A tyrosine on a helix of the target, a Tim44-like domain-containing protein from Actinoplanes, sits surrounded by side chains of the starting nanobody. All structures and binding outcomes described here come from computation, not measurement.

Target sequence: MLVSLYDDATEIKRTDPNIVLVEFLGAYLTDRDDQEAELYSCKAGVEFSQLREFRDEVKRVEVNYSVGIVVAWKNLSIQVLGNRATARVDIVRTISGGGEETFDPWKFEMSDEDGWRVCSADPA

Starting binder: EVQLVESGGGLVQPGRSLTLSCAASGFPVSTATLGWYRQAPGKQRELVAAIYLKLTFYADSVKGRFTISRDNAKNSIYLQMNSLRPEDTALYYCAALLFGDPDLYWGQGTQVTVSS

Folding the sequences together gives this model.
């Protein structure tokens, strides 16, 4: 089973929307690096305004209250139809060193035009 | 118009409890990040506790003794202060950070004095 999945290394190099979404989330939410995130974004027609506001709010809370907020994700699921995919993921916030977590469901739209890319993000 | 009005301060003996209240108007507390700060004479204002969604933060000096809470129906936030110590003596401020607004809003403060 596991060896069979990795035997498709050539196909994994071509497309895997799960990997692309994880790399996008790391760049956009963890690194907060727009240039890095753009590498995994659709070439045109991107809609990240609500995700940007989420990220900006996290930053404002950190700055104004001098706290660290860790952003992570769980329960990723992707449904692929042709060259489009819809992903659902819970974005998780935790104050650094705290035990409590928030869970916010989000929906991502992805497109495969010369490789999978993230086109939009909206609260689910 | 955003307003925050603190109440509940007073003079109390060490080891006793107080509850501070902050009545908010002009915004729903459910959509804001809320905090309590304090400033003792001759010291800088410091964050005591904050509430952001379900997440809470407490300064190490008050952890386990103070509890921040929010009542969306009364549009208010509270600070339950247990096991009070003389070093908790300060002017306590309610503060709010509204969604999408870069400015932190402040109340006028309520004095807490812990002394024999």
């Amino acid at each position: 089973m596991l060896v069979s999945l990795y035997d498709d290394a050539t196909e994994i190099k071509r497309t895997d929307p799960n990997i692309v979404l994880v790399e996008f989330l790391g760049a956009y939410l963890t690194d907060r690096d727009d240039q890095e995130a753009e590498l995994y974004s659709c070439k045109a027609g991107v809609e990240f305004s609500q995700l940007r506001e989420f990220r900006d709010e996290v930053k404002r809370v950190e700055v104004n209250y001098s706290v660290g907020i860790v952003v992570a994700w769980k329960n990723l699921s992707i449904q692929v139809l042709g060259n489009r995919a819809t992903a659902r993921v819970d974005i998780v916030r935790t104050i650094s060193g705290g035990g409590e977590e928030t869970f916010d469901p989000w929906k991502f739209e992805m497109s495969d035009e010369d490789g999978w890319r993230v086109c939009s993000a909206d609260p689910a | 118009e955003v307003q925050l009005v603190e109440s509940g301060g007073g003079l109390v003996q060490p080891g006793r409890s107080l509850t501070l209240s902050c009545a908010a108007s002009g915004f729903p507390v459910s959509t804001a990040t809320l905090g309590w700060y304090r400033q003792a004479p001759g010291k800088q204002r410091e964050l005591v506790a904050a509430i952001y969604l379900k997440l809470t933060f407490y300064a190490d000096s008050v952890k386990g003794r103070f509890t921040i809470s929010r009542d969306n129906a009364k549009n208010s936030i509270y600070l339950q202060m247990n096991s009070l110590r003389p070093e908790d003596t300060a002017l306590y401020y309610c503060a709010a950070l509204l969604f999408g607004d870069p400015d932190l809003y402040w109340g006028q403060g309520t004095q807490v004095t812990v002394s024999s």

Numbering is sequential along each chain, not by an antibody scheme. The tyrosine is target Tyr65, contacted by binder Thr33, Tyr37, Leu47, Ala50, Leu97 and Leu104. The binder's CDR3 lies along the target's helical surface, while CDR2 reaches the strands around target Arg93 and Thr102. Each variant is compared with the parent sequence, the best design so far, and every swap is in the binder.

## Variant 1: position 101

Glutamate goes in place of CDR3 Asp101, which grazes target Arg60. Carrying this swap, the binder is predicted to bind better than the parent sequence. Glu101 is just as peripheral, but the backbones of binder Gly100 and Pro102 gain hydrogen bonds to target Glu57 and Asn64, suggesting that the loop settles differently. The swap is kept.

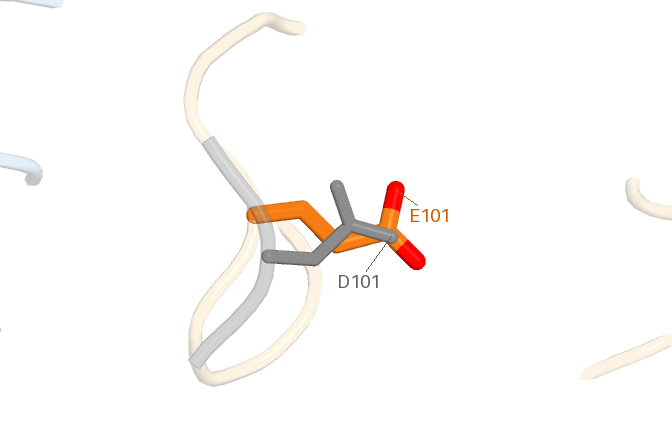
Glutamate (orange) in place of Asp101 (gray), with no target residue (blue in other close-ups) near enough to draw. In every panel, a dashed line is a polar contact in that particular model; the text goes by what most predictions agree on, which may be fewer bonds.

## Variant 2: position 34

Glycine goes in place of CDR1 Leu34, which only brushes target Tyr65. This variant is expected to bind more avidly than the parent sequence. Binder Tyr52 gains contact with target Glu57, while Gly100 loses its bond there; neither clearly explains the gain. Gly34 carries forward.

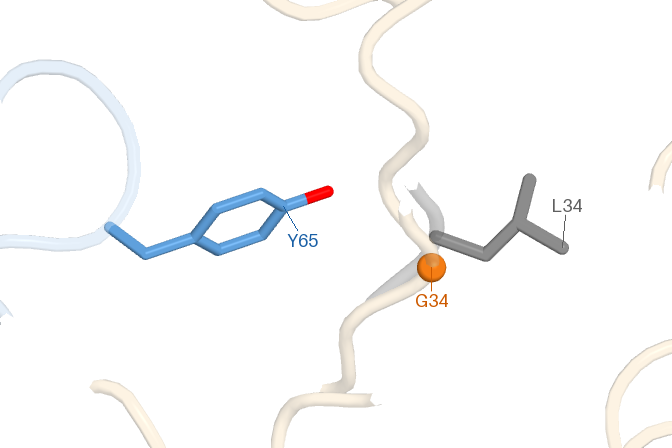
Glycine in place of Leu34, with target Tyr65.

## Variant 3: position 103

Proline goes in place of CDR3 Asp103, which grazes target Asn64. According to the prediction, this makes the binder far worse at holding the target. Pro103 finds no lasting contact, binder Phe99 leaves target Glu53, and Pro102 loses its bond to target Asn64. Consecutive prolines may constrain the loop unfavorably. The swap is dropped.

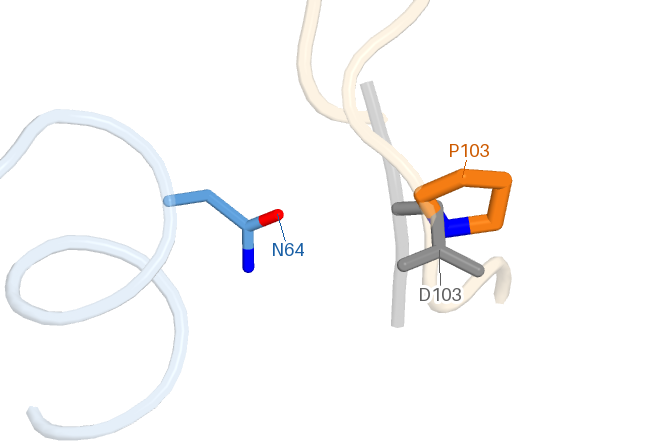
Proline in place of Asp103, with target Asn64.

## Variant 4: positions 34, 53, 56, 102

Leucine goes in place of Gly34, serine of Leu53, arginine of Thr56 and aspartate of Pro102. In CDR2, Leu53 rests on target Thr102 and Thr56 grazes Ile95; Gly34 brushes target Tyr65, and Pro102's backbone bonds to target Asn64. When these swaps enter the parent sequence, predicted binding improves.

Arg56 lies against target Glu100 and bonds to it through the backbone, Ser53 makes only faint contact, and Asp102 retains the Asn64 bond. Binder Gly100 regains target Glu57. Engaging Glu100 plausibly helps, though no swap is isolated. All four are kept.

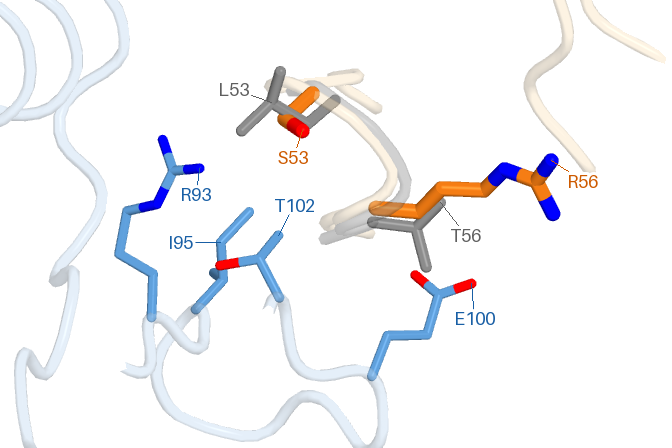
Arginine in place of Thr56 and serine in place of Leu53, with target Arg93, Ile95, Glu100 and Thr102.

## Variant 5: position 104

Phenylalanine goes in place of CDR3 Leu104, which lies against target Asn64 and Tyr65. Carrying it, the binder is computed to bind like the parent sequence. The ring keeps both partners and binder Phe57 reaches Tyr65, but binder Tyr37 and Asp102 lose their Asn64 bonds, and Leu97 leaves target Arg60. Gains and losses may cancel. Leucine stays.

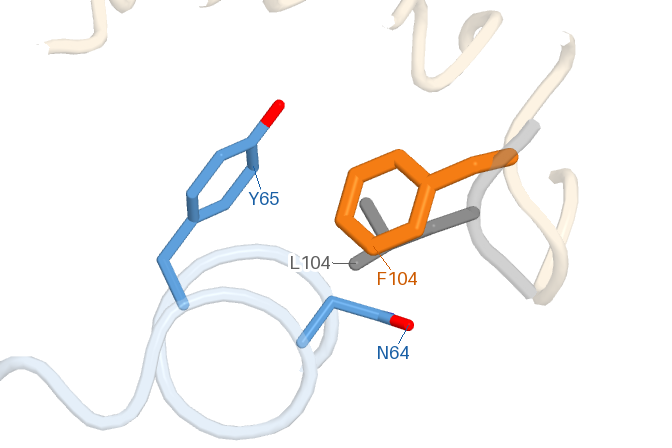
Phenylalanine in place of Leu104, with target Asn64 and Tyr65.

## Variant 6: position 99

Arginine goes in place of CDR3 Phe99, which covers target Glu53 and Glu57. This variant is predicted to bind less avidly than the parent sequence. Despite its complementary charge, Arg99 hardly reaches Glu57, and neighboring hydrogen bonds rearrange. A ring against the glutamates' carbon stems seems to serve better than a flexible cation. Phe99 stays.

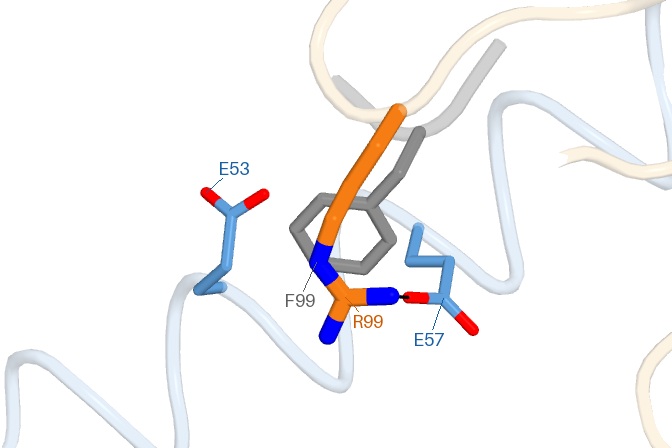
Arginine in place of Phe99, with target Glu53 and Glu57.

## Variant 7: positions 50, 56, 104

Threonine goes in place of Ala50, histidine of Arg56 and arginine of Leu104. On the target, Ala50 touches Tyr65, Arg56 engages Glu100, and Leu104 meets Asn64 and Tyr65. According to the prediction, these swaps make the binder better at holding the target.

Arg104 preserves the packing and adds hydrogen bonds to Asn64's side chain and backbone. His56 adds a side-chain bond to Glu100, and Thr50 stays on Tyr65 as binder Leu47 leaves it. The added polar contacts probably contribute, but credit belongs to the set, which is kept.

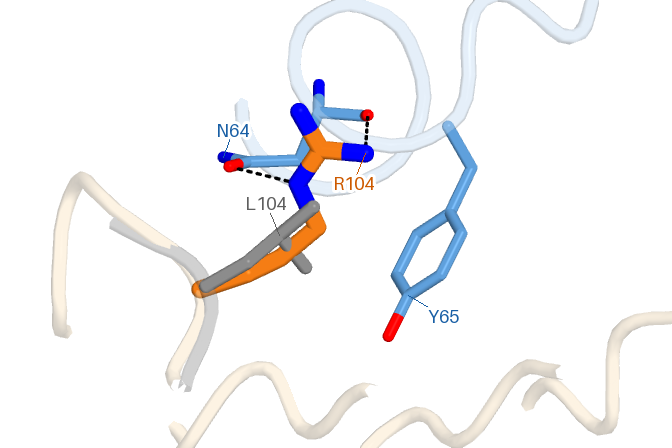
Arginine in place of Leu104, with target Asn64 and Tyr65.

## Variant 8: positions 53, 95, 103, 104

Arginine goes in place of Ser53, valine of Ala95, glutamine of Asp103 and serine of Arg104. Only Arg104 has substantial contacts, with target Asn64 and Tyr65. When these swaps are introduced, modelled binding declines sharply.

Arg53 forms a salt bridge with target Glu57 but approaches positively charged target Arg93. Val95's backbone bonds to Tyr65, while Ser104 scarcely reaches Asn64. Charge repulsion and the loss of Arg104 may outweigh the additions. None is kept.

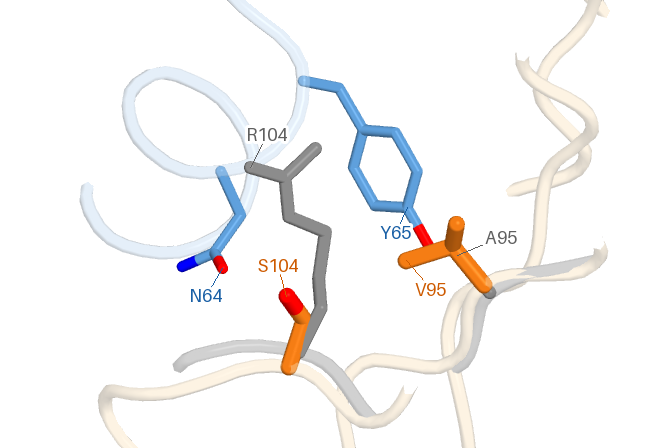
Serine in place of Arg104 and valine in place of Ala95, with target Asn64 and Tyr65.

## Variant 9: positions 97, 99, 101

Isoleucine goes in place of Leu97, leucine of Phe99 and aspartate of Glu101. On the target, Leu97 nestles among Arg60, Val61, Asn64 and Tyr65, Phe99 covers Glu53 and Glu57, and Glu101 grazes Arg60. Carrying these swaps, the binder is predicted to bind far worse than the parent sequence. No reliable binding geometry emerges. Each swap is chemically conservative, so shape may matter in CDR3. The set is dropped.

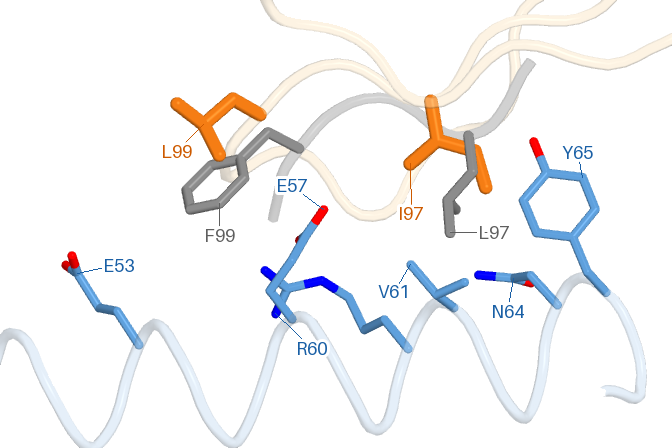
Isoleucine in place of Leu97 and leucine in place of Phe99, with target Glu53, Glu57, Val61 and Tyr65.

## Variant 10: positions 33, 34, 97, 104

Isoleucine goes in place of Thr33, phenylalanine of Leu34, tyrosine of Leu97 and asparagine of Arg104. All border target Tyr65, Leu34 only faintly; Thr33 and Leu97 bond to it through their backbones. This variant is expected to bind far less avidly than the parent sequence.

The binder sits differently, with Ile33 reaching target Ile95, Tyr97 bonding to target Glu57 and Asn104 to Tyr65. Extra bulk may displace it from Asn64, which positions 97 and 104 no longer contact. None is kept.

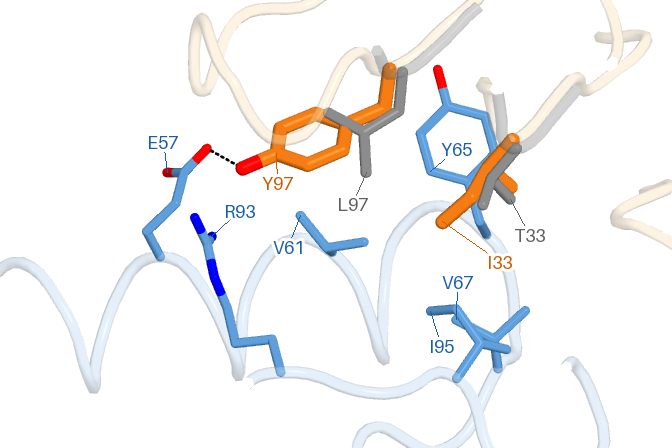
Tyrosine in place of Leu97 and isoleucine in place of Thr33, with target Glu57, Tyr65 and Ile95, the old binder overlaid on the new pose.

## Variant 11: position 35

Tyrosine goes in place of CDR1 Gly35, which lightly touches target Tyr65. According to the prediction, this makes the binder much worse at holding the target. The binder cannot be placed with confidence, perhaps because the ring crowds the space Tyr65 occupies. Gly35 stays.

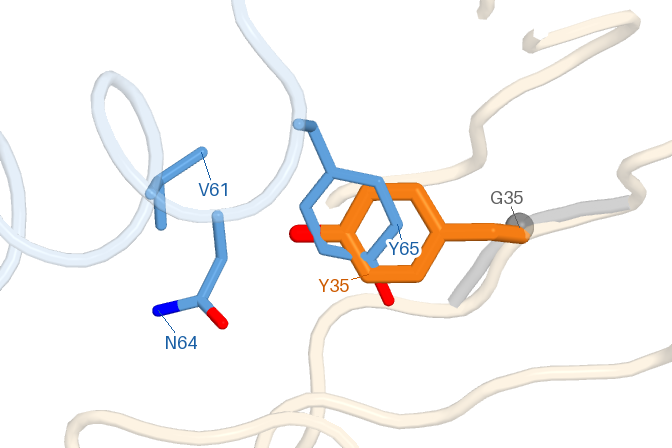
Tyrosine in place of Gly35, overlaid on the parent's pose, with target Val61, Asn64 and Tyr65.

## Variant 12: position 104

Histidine goes in place of Arg104, which bonds to target Asn64 and lies against Tyr65. When histidine enters the parent sequence, predicted binding declines. His104 makes the same kinds of contact, so these do not explain the drop, though binder Leu97's lost backbone bond to Tyr65 may contribute. Arginine stays.

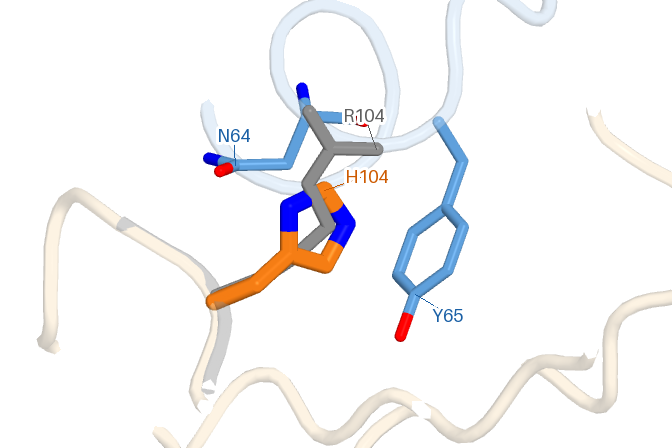
Histidine in place of Arg104, with target Asn64 and Tyr65.

## Variant 13: position 104

Asparagine goes in place of Arg104, the partner of target Asn64 and Tyr65. Carrying it, the binder is computed to bind worse than the parent sequence. Asn104 retains the packing and its own backbone bond, but loses the other Asn64 bonds, possibly for lack of reach. The swap is dropped.

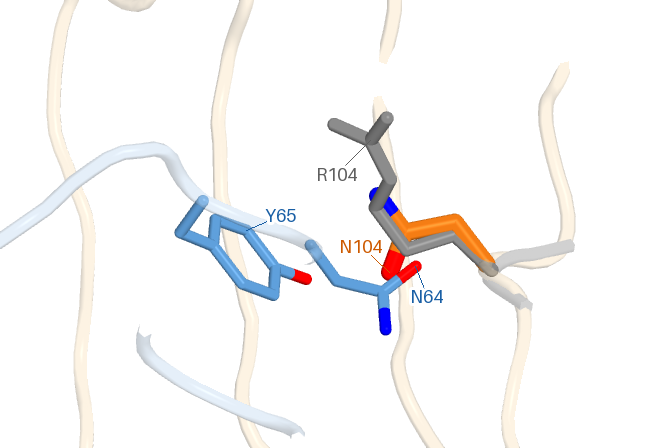
Asparagine in place of Arg104, with target Asn64 and Tyr65.

## Variant 14: position 100

Phenylalanine goes in place of CDR3 Gly100, whose backbone bonds to target Glu57. This variant is expected to bind far less avidly than the parent sequence. No dependable complex is predicted; the loop may need glycine's small size or backbone freedom. Gly100 stays.

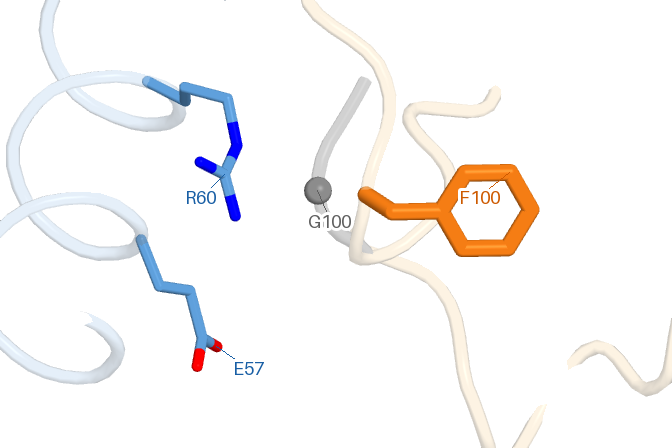
Phenylalanine in place of Gly100, with target Glu57 and Arg60.

## Variant 15: position 35

Isoleucine goes in place of Gly35, at the edge of target Tyr65. According to the prediction, it makes the binder far worse at holding the target. As with tyrosine, the binding geometry is uncertain, suggesting little room for either aromatic or aliphatic bulk. The swap is dropped.

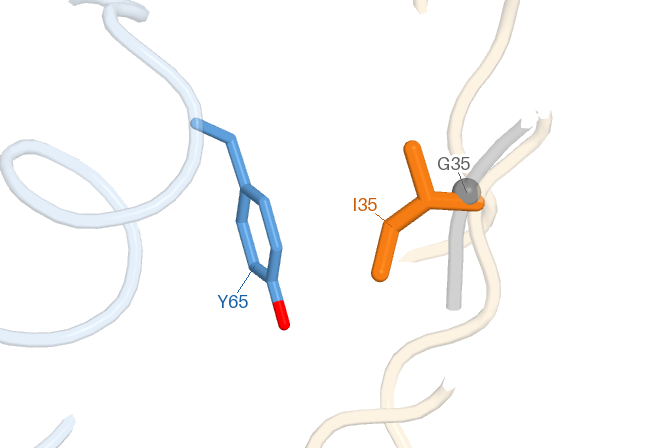
Isoleucine in place of Gly35, with target Tyr65.

## Variant 16: positions 56, 97, 100

Tyrosine goes in place of His56, valine of Leu97 and glutamine of Gly100. The old residues engage target Glu100, the Val61 region and Glu57, respectively. When these swaps are introduced, modelled binding falls steeply. There is no trustworthy structure to inspect, though the result fits other losses involving positions 97 and 100. None is kept.

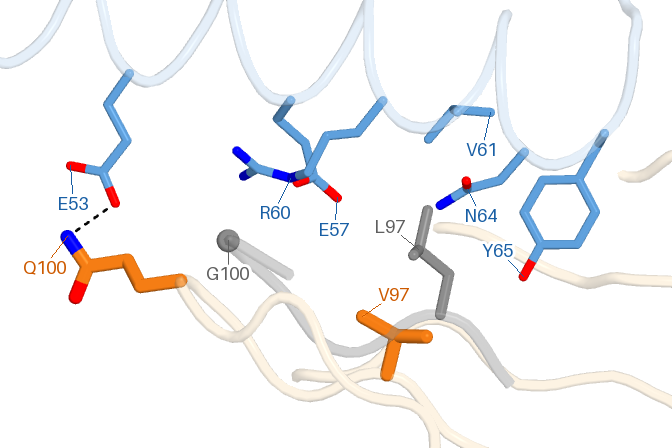
Valine in place of Leu97 and glutamine in place of Gly100, with target Glu57, Arg60, Val61 and Tyr65.

## Variant 17: positions 56, 99, 102, 103

Threonine goes in place of His56, proline of Phe99, serine of Asp102 and glycine of Asp103. On the target, His56 bonds to Glu100, Phe99 covers Glu53 and Glu57, and Asp102 bonds to Asn64, which Asp103 grazes. Carrying these swaps, the binder is predicted to bind far worse than the parent sequence. Its placement is unresolved; proline and glycine may reshape CDR3, but no cause is isolated. The set is dropped.

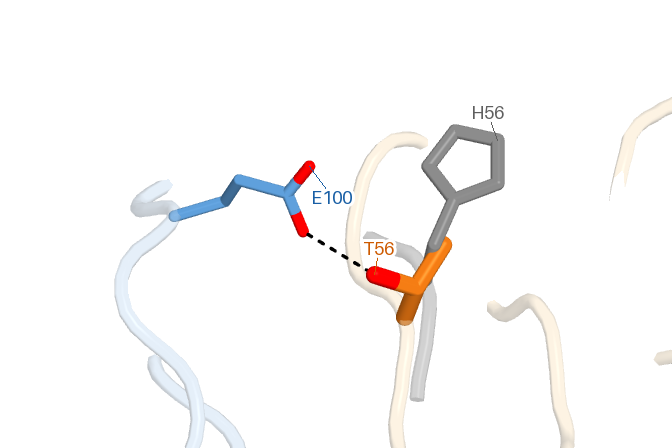
Threonine in place of His56, with target Glu100.

## Variant 18: positions 97, 99, 100, 104

Glutamine goes in place of Leu97, histidine of Phe99, glutamate of Gly100 and asparagine of Arg104. Together the old residues span the target's helical surface from Glu53 to Tyr65. This variant is expected to bind much less avidly than the parent sequence.

Gln97 keeps target Asn64 and Tyr65 but loses Arg60 and Val61, and the other new residues make only glancing contact. CDR3 appears to loosen from the helix. None is kept.

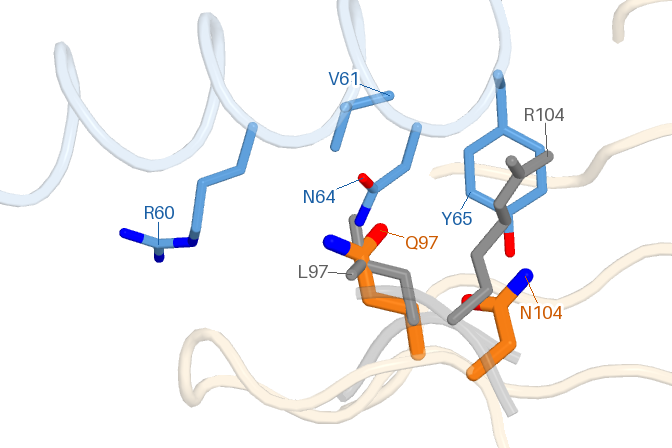
Glutamine in place of Leu97 and asparagine in place of Arg104, with target Arg60, Val61, Asn64 and Tyr65.

## What the predictions favor

Variant 7 ranks best overall, with a confidently modelled interface and far better predicted binding than the start. It differs from the start by Thr50, Ser53, His56, Glu101, Asp102 and Arg104.

Final binder: EVQLVESGGGLVQPGRSLTLSCAASGFPVSTATLGWYRQAPGKQRELVATIYSKLHFYADSVKGRFTISRDNAKNSIYLQMNSLRPEDTALYYCAALLFGEDDRYWGQGTQVTVSS

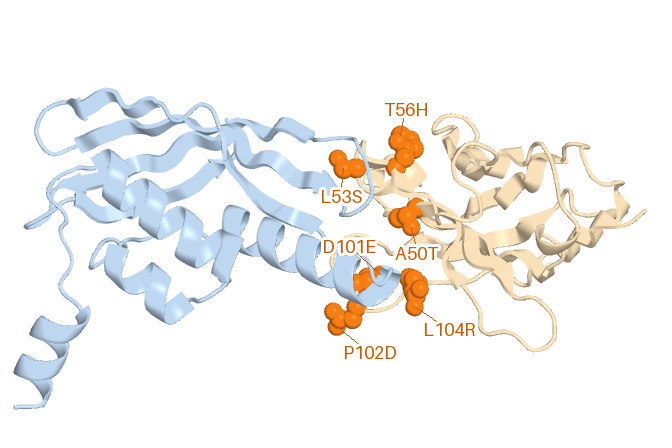
The final complex, target pale blue and binder pale orange, with side chains that differ from the start as orange spheres.

The predictions favor a binder that encloses target Tyr65 with Thr33, Tyr37, Thr50 and Leu97, while glycine at 35 leaves room. At 104 they favor arginine, which combines packing with hydrogen bonds to target Asn64 and outranks histidine and asparagine. Farther along the helix, they favor an aromatic ring at 99 and glycine at 100.

On the target's strands and loops, binder Tyr52, Leu55 and Phe57 supply hydrophobic packing around Ile95, although no variant tests them. A hydrogen-bonding side chain at 56 appears to suit target Glu100.

The predictions disfavor bulk at 35 or 100, proline at 103, and arginine at 99 despite the nearby acids. Every variant replacing Leu97 also ranks far lower, though always with other swaps, so leucine remains the best-supported choice there.